Engineer: The target is the ribonuclease P protein component from Bacillota.

Target sequence: MIIIKNNKEYKSVYNCKDSISDYNIVLFVKKNNLGYNRFGFTAAKKIKLAVKRNIIRRRLKEIVRLNECNLKEGYDFVLMARVNAADSDYKSLEKSFFKLMKKKKMLKGDLNK

Starting minibinder: MRRLSRRELRERAREVYEDIREQGVLSPDISLQTVINFLAAFPEPVSEEDAENIYAYFIELVQ

Co-folded model of the target and the binder:
């Protein structure tokens, strides 16, 4: 799994026109010219406890690590935990991941209805 | 959609400012679109007019 490291690249992804969200996550997606995917993970600052923000980021990382092979290639993704997600468990975050990726038509070989 | 008060608009602008700053991407040229995208982190929807007013307060904070 390749992580977005450059603040300029993060800024570019955050400026995308077509971010989407559900209860748990805001998903930012931007096409890149690299032939592979890059990922960023963050949590809303209004989740006041740093421990909670860190736990959620780790869970989102693990979800992506296990499932990135199912994603279309050539995109930068940033996953931001919404304030609502402060107490969400792993399964809830995983469901949000698949729902949003399907809605953005980012899943390989699947119809992404 | 309920219009936000002046106090609520300023509070939301400050919250978005903190989020963008923590991401390390704060700069004077942050777009309205970026602020709109960060507003999505909050449960309550925001009208287009309120988003524009939040952006105006946000720009004041960056200055």
């Amino acid at each position: 799994m390749i992580i977005i490291k450059n603040n300029k690249e993060y800024k570019s992804v955050y400026n995308c026109k077509d971010s989407i969200s559900d209860y748990n996550i805001v998903l930012f997606v931007k096409k890149n010219n690299l032939g592979y995917n890059r990922f960023g993970f963050t949590a809303a600052k209004k989740i006041k406890l740093a421990v909670k923000r860190n736990i959620i980021r780790r869970r989102l990382k693990e979800i992506v690590r296990l499932n990135e092979c199912n994603l279309k290639e050539g995109y930068d993704f940033v996953l931001m935990a919404r304030v609502n997600a402060a107490d969400s468990d792993y399964k809830s975050l995983e469901k949000s991941f698949f729902k949003l990726m399907k809605k953005k038509k980012m899943l390989k070989g699947d119809l992404n209805k | 959609m309920r219009r936000l008060s002046r106090r609520e608009l300023r509070e939301r602008a400050r919250e978005v400012y903190e989020d963008i700053r923590e991401q390390g991407v704060l700069s004077p040229d942050i777009s309205l679109q970026t602020v709109i995208n960060f507003l999505a982190a909050f449960p309550e929807p925001v009208s287009e007019e309120d988003a524009e007013n939040i952006y105006a307060y946000f720009i004041e904070l960056v200055q």

Analyst: Every structure and every effect of a swap here is a computer prediction, not a measurement.

Engineer: What does Glu15Arg do? The binder's Glu15, in helix 1, lies against the target's Lys46 and forms a salt bridge with it.

Analyst: The design scores below the starting sequence, which remains our reference. The binder can no longer be placed reliably on the target. Arginine reverses the charge, so an attraction to that lysine probably becomes a repulsion.

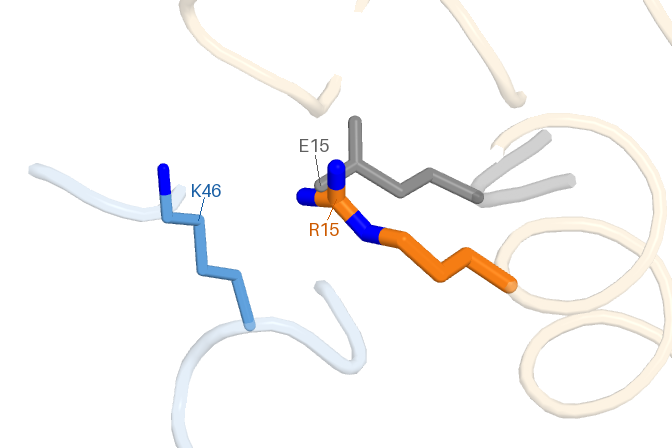
Glu15Arg is shown near the target's Lys46, with the old side chain gray, the new one orange and the target residue blue. Each close-up shows one of several predicted models, with close polar atoms joined by dashes; the text goes by what most predictions agree on, which may be fewer bonds.

Engineer: In the same helix, Gln23 rests on the target's Tyr14 and Thr42 and hydrogen-bonds to both. How does Gln23Asp fare?

Analyst: Predicted binding is weaker, and the bound arrangement becomes uncertain. Aspartate is shorter by a carbon, so it may fall short of those partners while leaving a charge poorly satisfied.

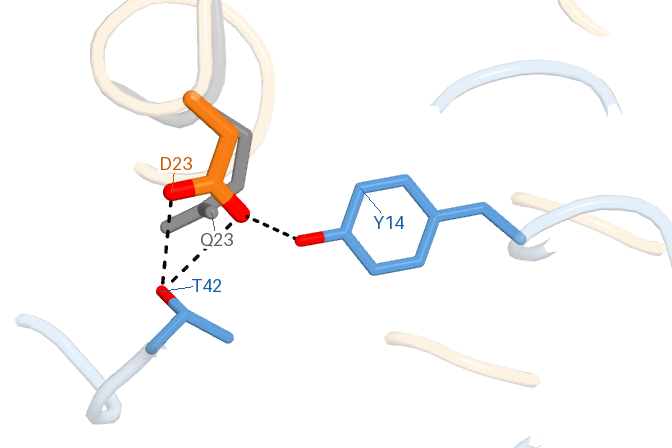
Gln23Asp is shown with the target's Tyr14 and Thr42.

Engineer: And Val25Glu? This valine, in the binder's loop after helix 1, nestles against the target's Asn7, Tyr10, Lys11 and Tyr14.

Analyst: The modelled interface deteriorates, leaving no dependable picture of the complex. Tyrosine rings and the hydrocarbon stem of a lysine offer a largely nonpolar surface, which likely suits valine better than a carboxylate that prefers water.

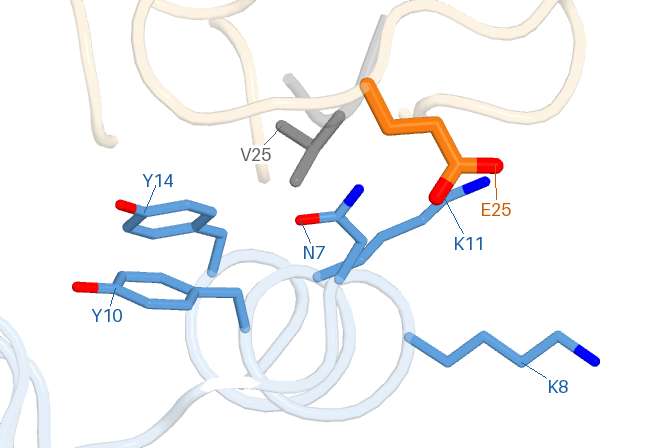
Val25Glu appears among the target's Asn7, Tyr10, Lys11 and Tyr14.

Engineer: In the binder's helix 2, Thr34 hydrogen-bonds to the target's Asn15. What happens with Thr34Tyr?

Analyst: It scores below the reference. The prediction does not settle on a placement, so there are no new contacts to explain why. Perhaps the long, hydroxyl-tipped ring is hard to accommodate here.

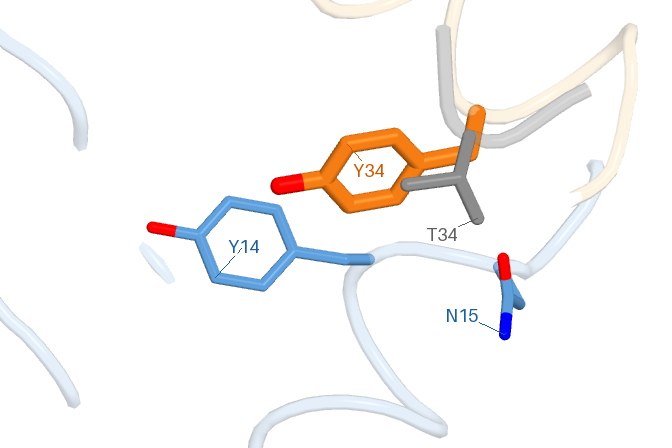
Thr34Tyr is drawn beside the target's Tyr14 and Asn15.

Engineer: The binder's loop residue Ile30 only grazes the target's Lys11. What about Ile30Trp?

Analyst: Predicted binding weakens, and the binder's position is unclear. The bulky indole may crowd the target or distort the binder's loop.

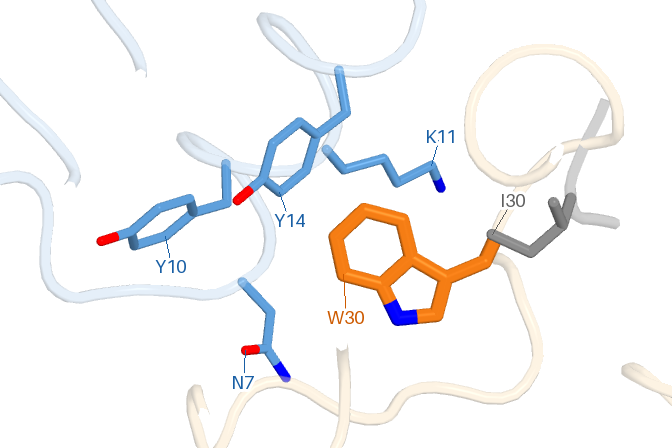
Ile30Trp is shown with the target's Asn7, Tyr10, Lys11 and Tyr14.

Engineer: Ala41, in helix 2 of the binder, shares a backbone hydrogen bond with the backbone of the target's Val83. How does Ala41Gly compare?

Analyst: It scores below the reference and yields no trustworthy docking. Glycine could make the same backbone bond, but it loses the methyl group and tends to loosen helices, which may unsettle this part of the binder.

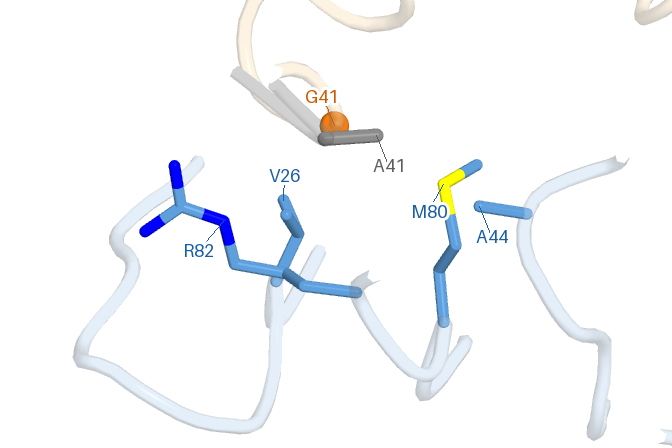
Ala41Gly appears with the target's Val26, Ala44, Met80 and Arg82.

Engineer: What does Glu15Lys do at the binder position that pairs with the target's Lys46?

Analyst: The modelled interface deteriorates, again without a reliable bound arrangement. Lysine and arginine giving the same result supports the inference that a positive charge is unwelcome opposite that target lysine.

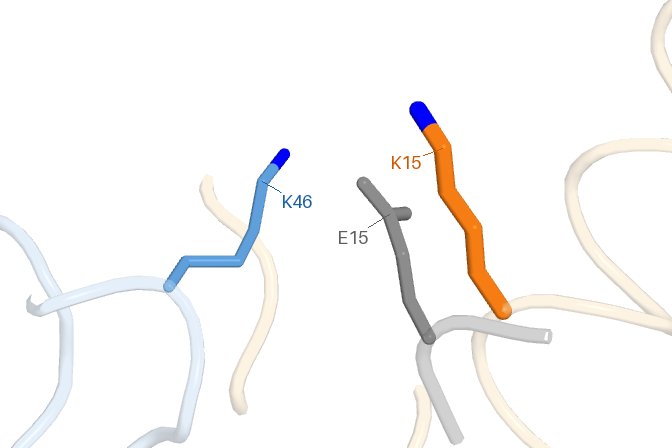
Glu15Lys is drawn beside the target's Lys46.

Engineer: Pro43, in the binder's loop after helix 2, just brushes the target's Arg82 and Asn84. And Pro43Ser?

Analyst: Predicted binding is about the same, so the reference keeps proline. The serine's backbone hydrogen-bonds to the target's Arg82, but an added bond need not bring a net gain, perhaps because water serves about as well.

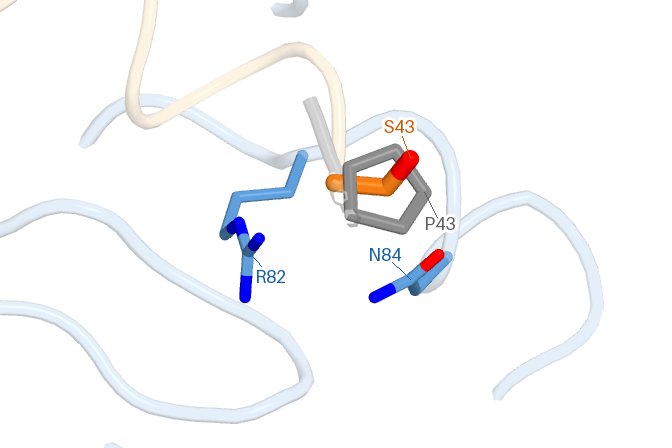
Pro43Ser is shown with the target's Arg82 and Asn84.

Engineer: In the binder's helix 1, Asp19 hydrogen-bonds to the backbone of the target's Lys45. What comes of Asp19Glu?

Analyst: The design scores far above the reference and replaces it. Glu19 lies against the target's Ala44 and Lys45 and hydrogen-bonds to the backbone of both Lys45 and Lys46. The charge is unchanged, so the likely benefit is reach, with the extra carbon bringing the carboxylate to more of that loop's backbone.

Other contacts shift too. The binder's Gln23 leaves the target's Tyr14 for Lys45 and the Ala43 backbone, and the binder's Phe42 meets the target's Val83. The binder's Glu22 loses its salt bridge to the target's Lys45.

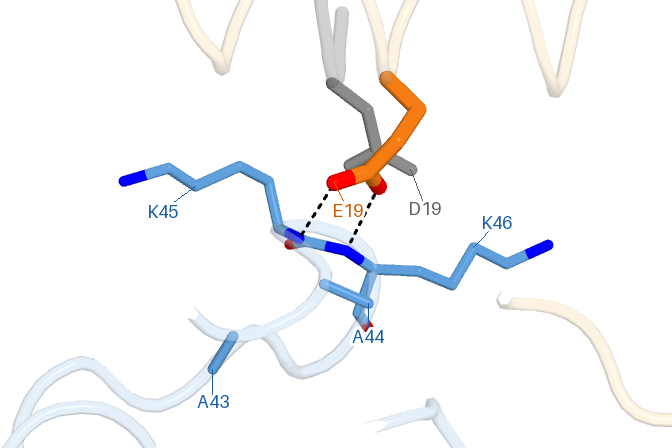
Asp19Glu appears alongside the target's Ala43, Ala44, Lys45 and Lys46.

Engineer: With Glu19 carried forward, what about Gln33Arg? The glutamine, in helix 2, leans on the target's Lys17.

Analyst: It scores level with the reference and is not kept. Arginine spreads across the target's Asn15, Cys16 and Lys17, and the binder's Pro43 meets the target's Val83. Placing a positive charge near a lysine may offset the broader contact.

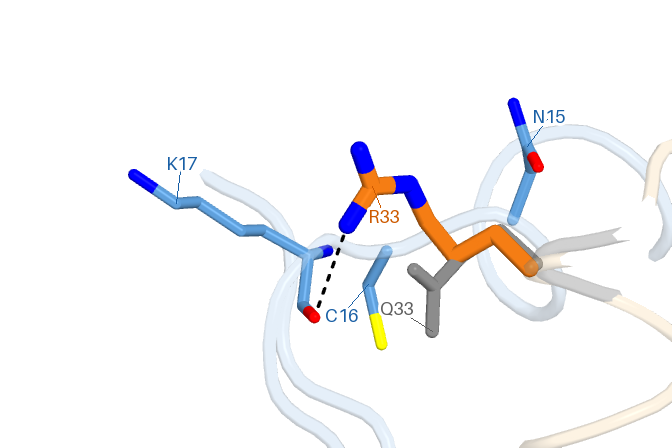
Gln33Arg is drawn with the target's Asn15, Cys16 and Lys17.

Engineer: How does Ala41Leu fare, where the binder's alanine bonds to the target's Val83 through the backbone?

Analyst: The modelled interface improves, and this becomes the reference. Leucine keeps that bond and adds side-chain contact with the target's Ala44 and Met80, probably filling nonpolar space that alanine leaves open. The binder's Gln23 also turns from the target's Ala43 and Lys45 toward Tyr14 and Met80.

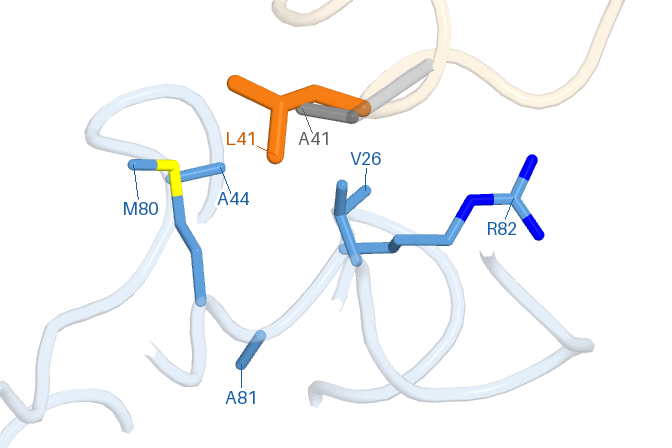
Ala41Leu is shown among the target's Val26, Ala44, Met80 and Arg82.

Engineer: In this reference, the binder's Ile30 sits against the target's Lys11. What does Ile30Leu do?

Analyst: Predicted binding is weaker, so isoleucine stays. Leucine still touches that lysine, but farther off the binder's Ala40 and Pro43 lose contact with the target's Val26 and Asn84, respectively. The local contact does not explain the result, though different branching might shift how the binder sits.

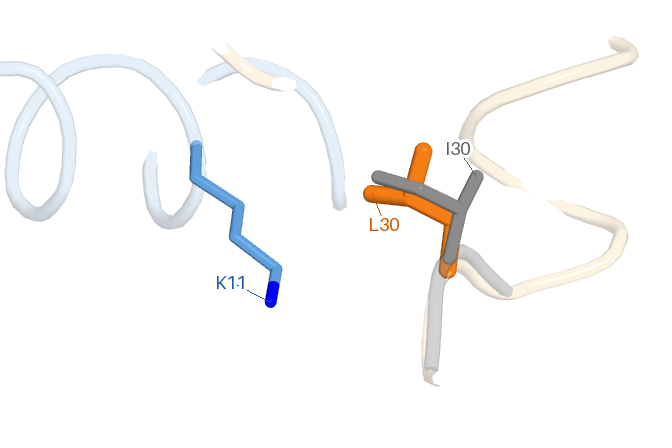
Ile30Leu appears next to the target's Lys11.

Engineer: And Thr34Phe, at the helix 2 threonine that hydrogen-bonds to the target's Asn15?

Analyst: The design scores about even with the reference, which keeps threonine. The ring trades that bond for contact with the target's Lys11 and Tyr14, while the binder's Gln23 gives up its bonds to the target's Tyr14 and Thr42 and bonds to the Ala43 backbone. Gains and losses may cancel. Since phenylalanine is tolerated, ring bulk alone cannot explain the tyrosine result, although that swap was made in an earlier reference.

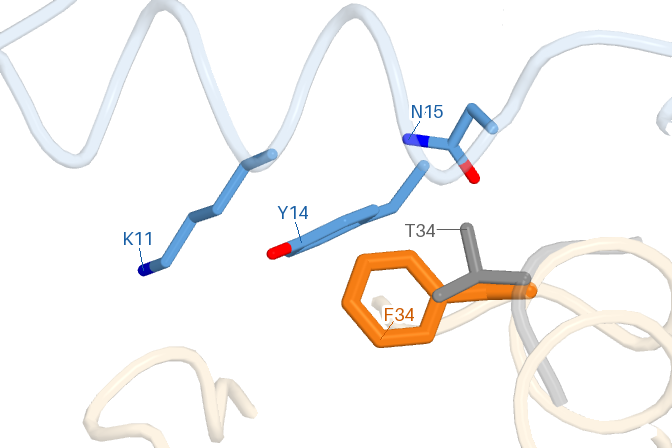
Thr34Phe is drawn with the target's Lys11, Tyr14 and Asn15.

Engineer: The binder's Ala40, also in helix 2, touches the target's Val26 and uses its backbone to hydrogen-bond to Arg82. What happens with Ala40Lys?

Analyst: Predicted binding is stronger, and Lys40 joins Glu19 and Leu41 in the reference. It keeps the alanine's contacts and adds hydrogen bonds to the side chain and backbone of the target's Ser19. Lysine seems to fit because its stem can cover the valine while its amino group reaches polar partners.

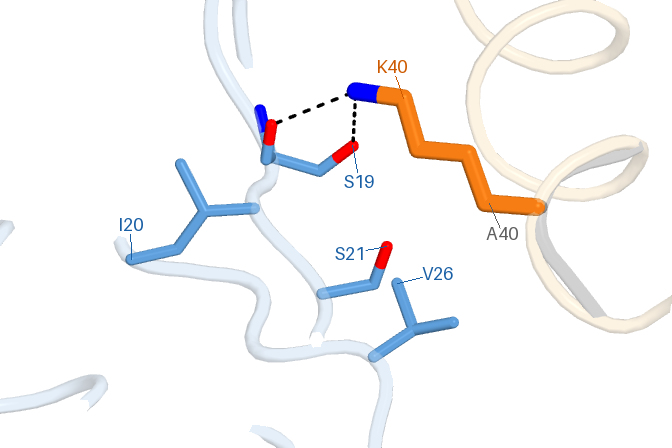
Ala40Lys is shown with the target's Ser19, Ile20, Ser21 and Val26.

Engineer: In the loop between helices 1 and 2, the binder's Ser27 hydrogen-bonds to the target's Lys11. How does Ser27Asn compare?

Analyst: It scores below the reference. Asparagine still bonds to that lysine, but the salt bridge from the binder's Asp29 to the same lysine disappears. The larger side chain may disturb an arrangement that lets both loop residues engage it.

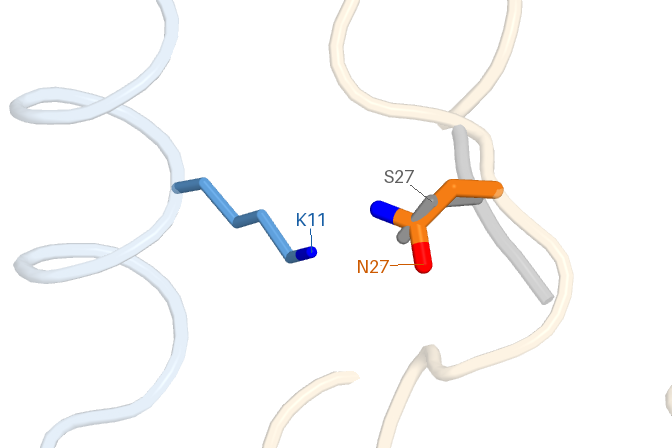
Ser27Asn appears beside the target's Lys11.

Engineer: What about Val25Asp? The binder's valine now rests on the target's Tyr10, Lys11 and Tyr14.

Analyst: The modelled interface deteriorates sharply. Aspartate loses that packing and only skims the target's Asn7. Among other losses, the backbone of the binder's Gly24 no longer bonds to that asparagine. Together with the glutamate result, this suggests that the patch needs nonpolar cover and tolerates an acid poorly.

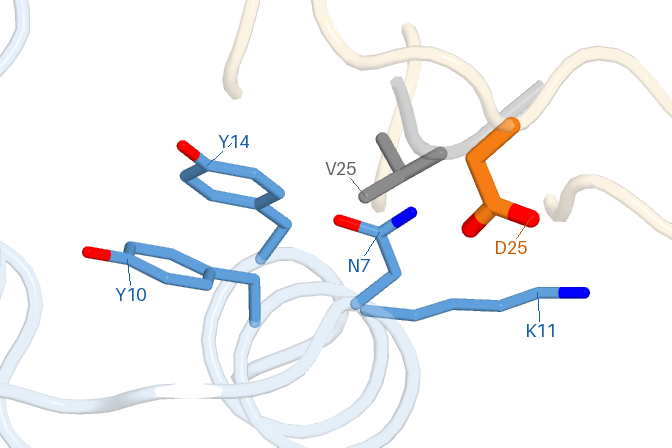
Val25Asp is drawn among the target's Asn7, Tyr10, Lys11 and Tyr14.

Engineer: The binder's Leu41 currently contacts the target's Val26, Ala44 and Met80, with its backbone bonded to Val83. What does Leu41Gly do?

Analyst: Predicted binding is far weaker, and no convincing placement emerges. Leucine scores above alanine here, and glycine below both. That order fits a need to fill nonpolar space, with glycine's flexibility a possible further cost.

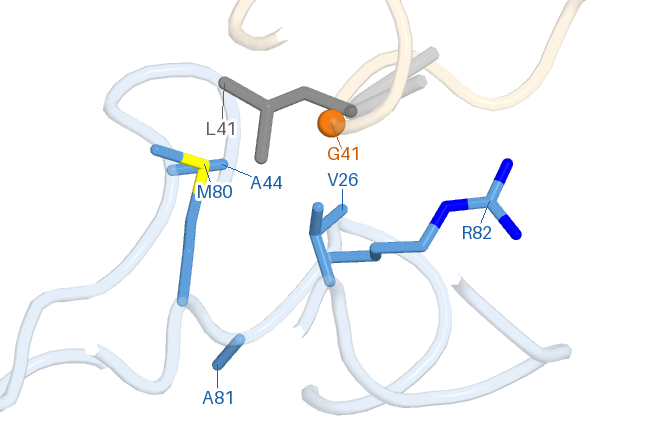
Leu41Gly is shown with the target's Val26, Ala44, Met80 and Arg82.

Engineer: And Gln23Glu? The binder's glutamine now hydrogen-bonds to the target's Tyr14, Thr42 and Ala43 backbone, and lies against Thr42 and Met80.

Analyst: Predicted binding is essentially unchanged, so glutamine stays. Glutamate keeps the bonds to the target's Tyr14 and Thr42, loses the Ala43 bond and gains a salt bridge with Lys45. This suggests that aspartate's trouble is length more than charge, though the reference has changed since that design.

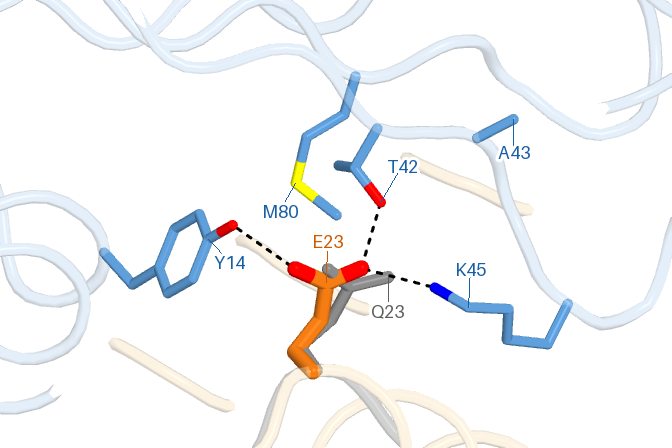
Gln23Glu appears with the target's Tyr14, Thr42, Ala43, Lys45 and Met80.

Engineer: What comes of Ser27Tyr, at the loop serine that bonds to the target's Lys11?

Analyst: The design scores below the reference. Tyrosine lies along that lysine and hydrogen-bonds instead to the backbone of the target's Asn7. Some contacts appear elsewhere, but the binder's Gln23 loses its bond to the target's Tyr14 and its packing against Thr42 and Met80. As with asparagine, a larger residue here may displace other useful contacts.

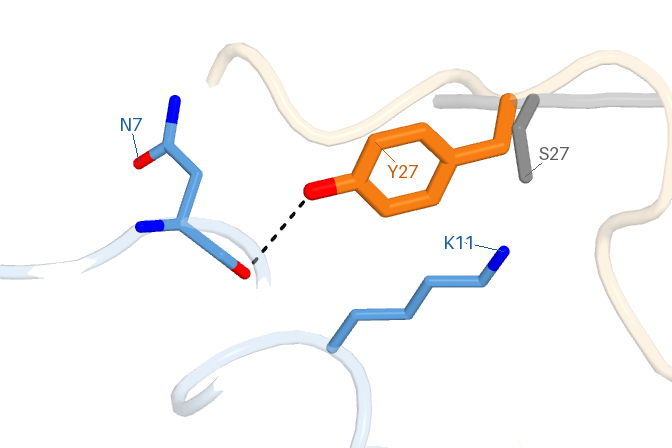
Ser27Tyr is drawn beside the target's Asn7 and Lys11.

Engineer: Which design is best overall?

Analyst: The one carrying Asp19Glu + Ala40Lys + Leu41 in place of alanine, that is, Asp19Glu + Ala40Lys + Ala41Leu. It scores far above the start, and its interface is predicted with confidence.

Final sequence: MRRLSRRELRERAREVYEEIREQGVLSPDISLQTVINFLKLFPEPVSEEDAENIYAYFIELVQ

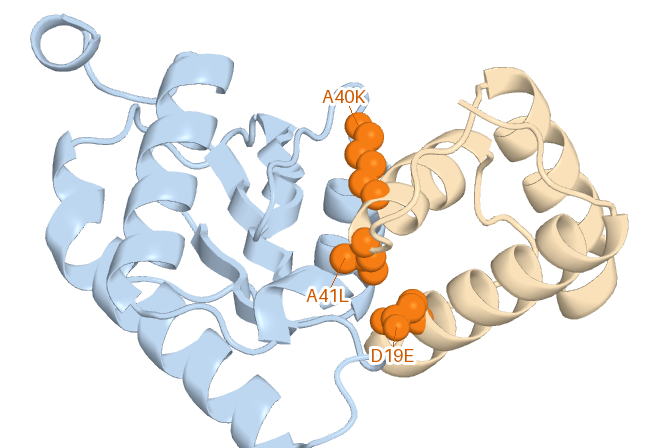
The whole final complex is shown with the target pale blue, the binder pale orange and the side chains that differ from the start as orange spheres.

Engineer: So what does this target want from a binder?

Analyst: In helix 1, the predictions favor acids facing the target's Lys45 and Lys46. The binder's Glu15 supplies a salt bridge, and Glu19, which brings the largest gain, reaches the backbone of that target loop. Binder position 23 suits a polar side chain long enough to meet the target's Tyr14 and Thr42, either glutamine or glutamate.

In the binder's loop, they favor nonpolar Val25 against the target's Tyr10 and Tyr14. The binder's small Ser27, acidic Asp29 and branched Ile30 gather around the target's Lys11.

In helix 2, they favor Lys40 reaching the target's Ser19, and Leu41 covering the target's Val26, Ala44 and Met80. Backbone bonds from this end of the helix engage the target's Arg82 and Val83. The binder's Asn37 adds hydrogen bonds and Phe38 adds aromatic packing, though no swap tests either.

The predictions argue against a positive charge at binder position 15, aspartate at 23, acids at 25, larger residues at 27, leucine or tryptophan at 30, tyrosine at 34 and glycine at 41. Extra contacts alone, as at 33 and 43, are not enough. Each swap that strengthens predicted binding keeps the old residue's contacts and extends its side chain to chemically suitable partners.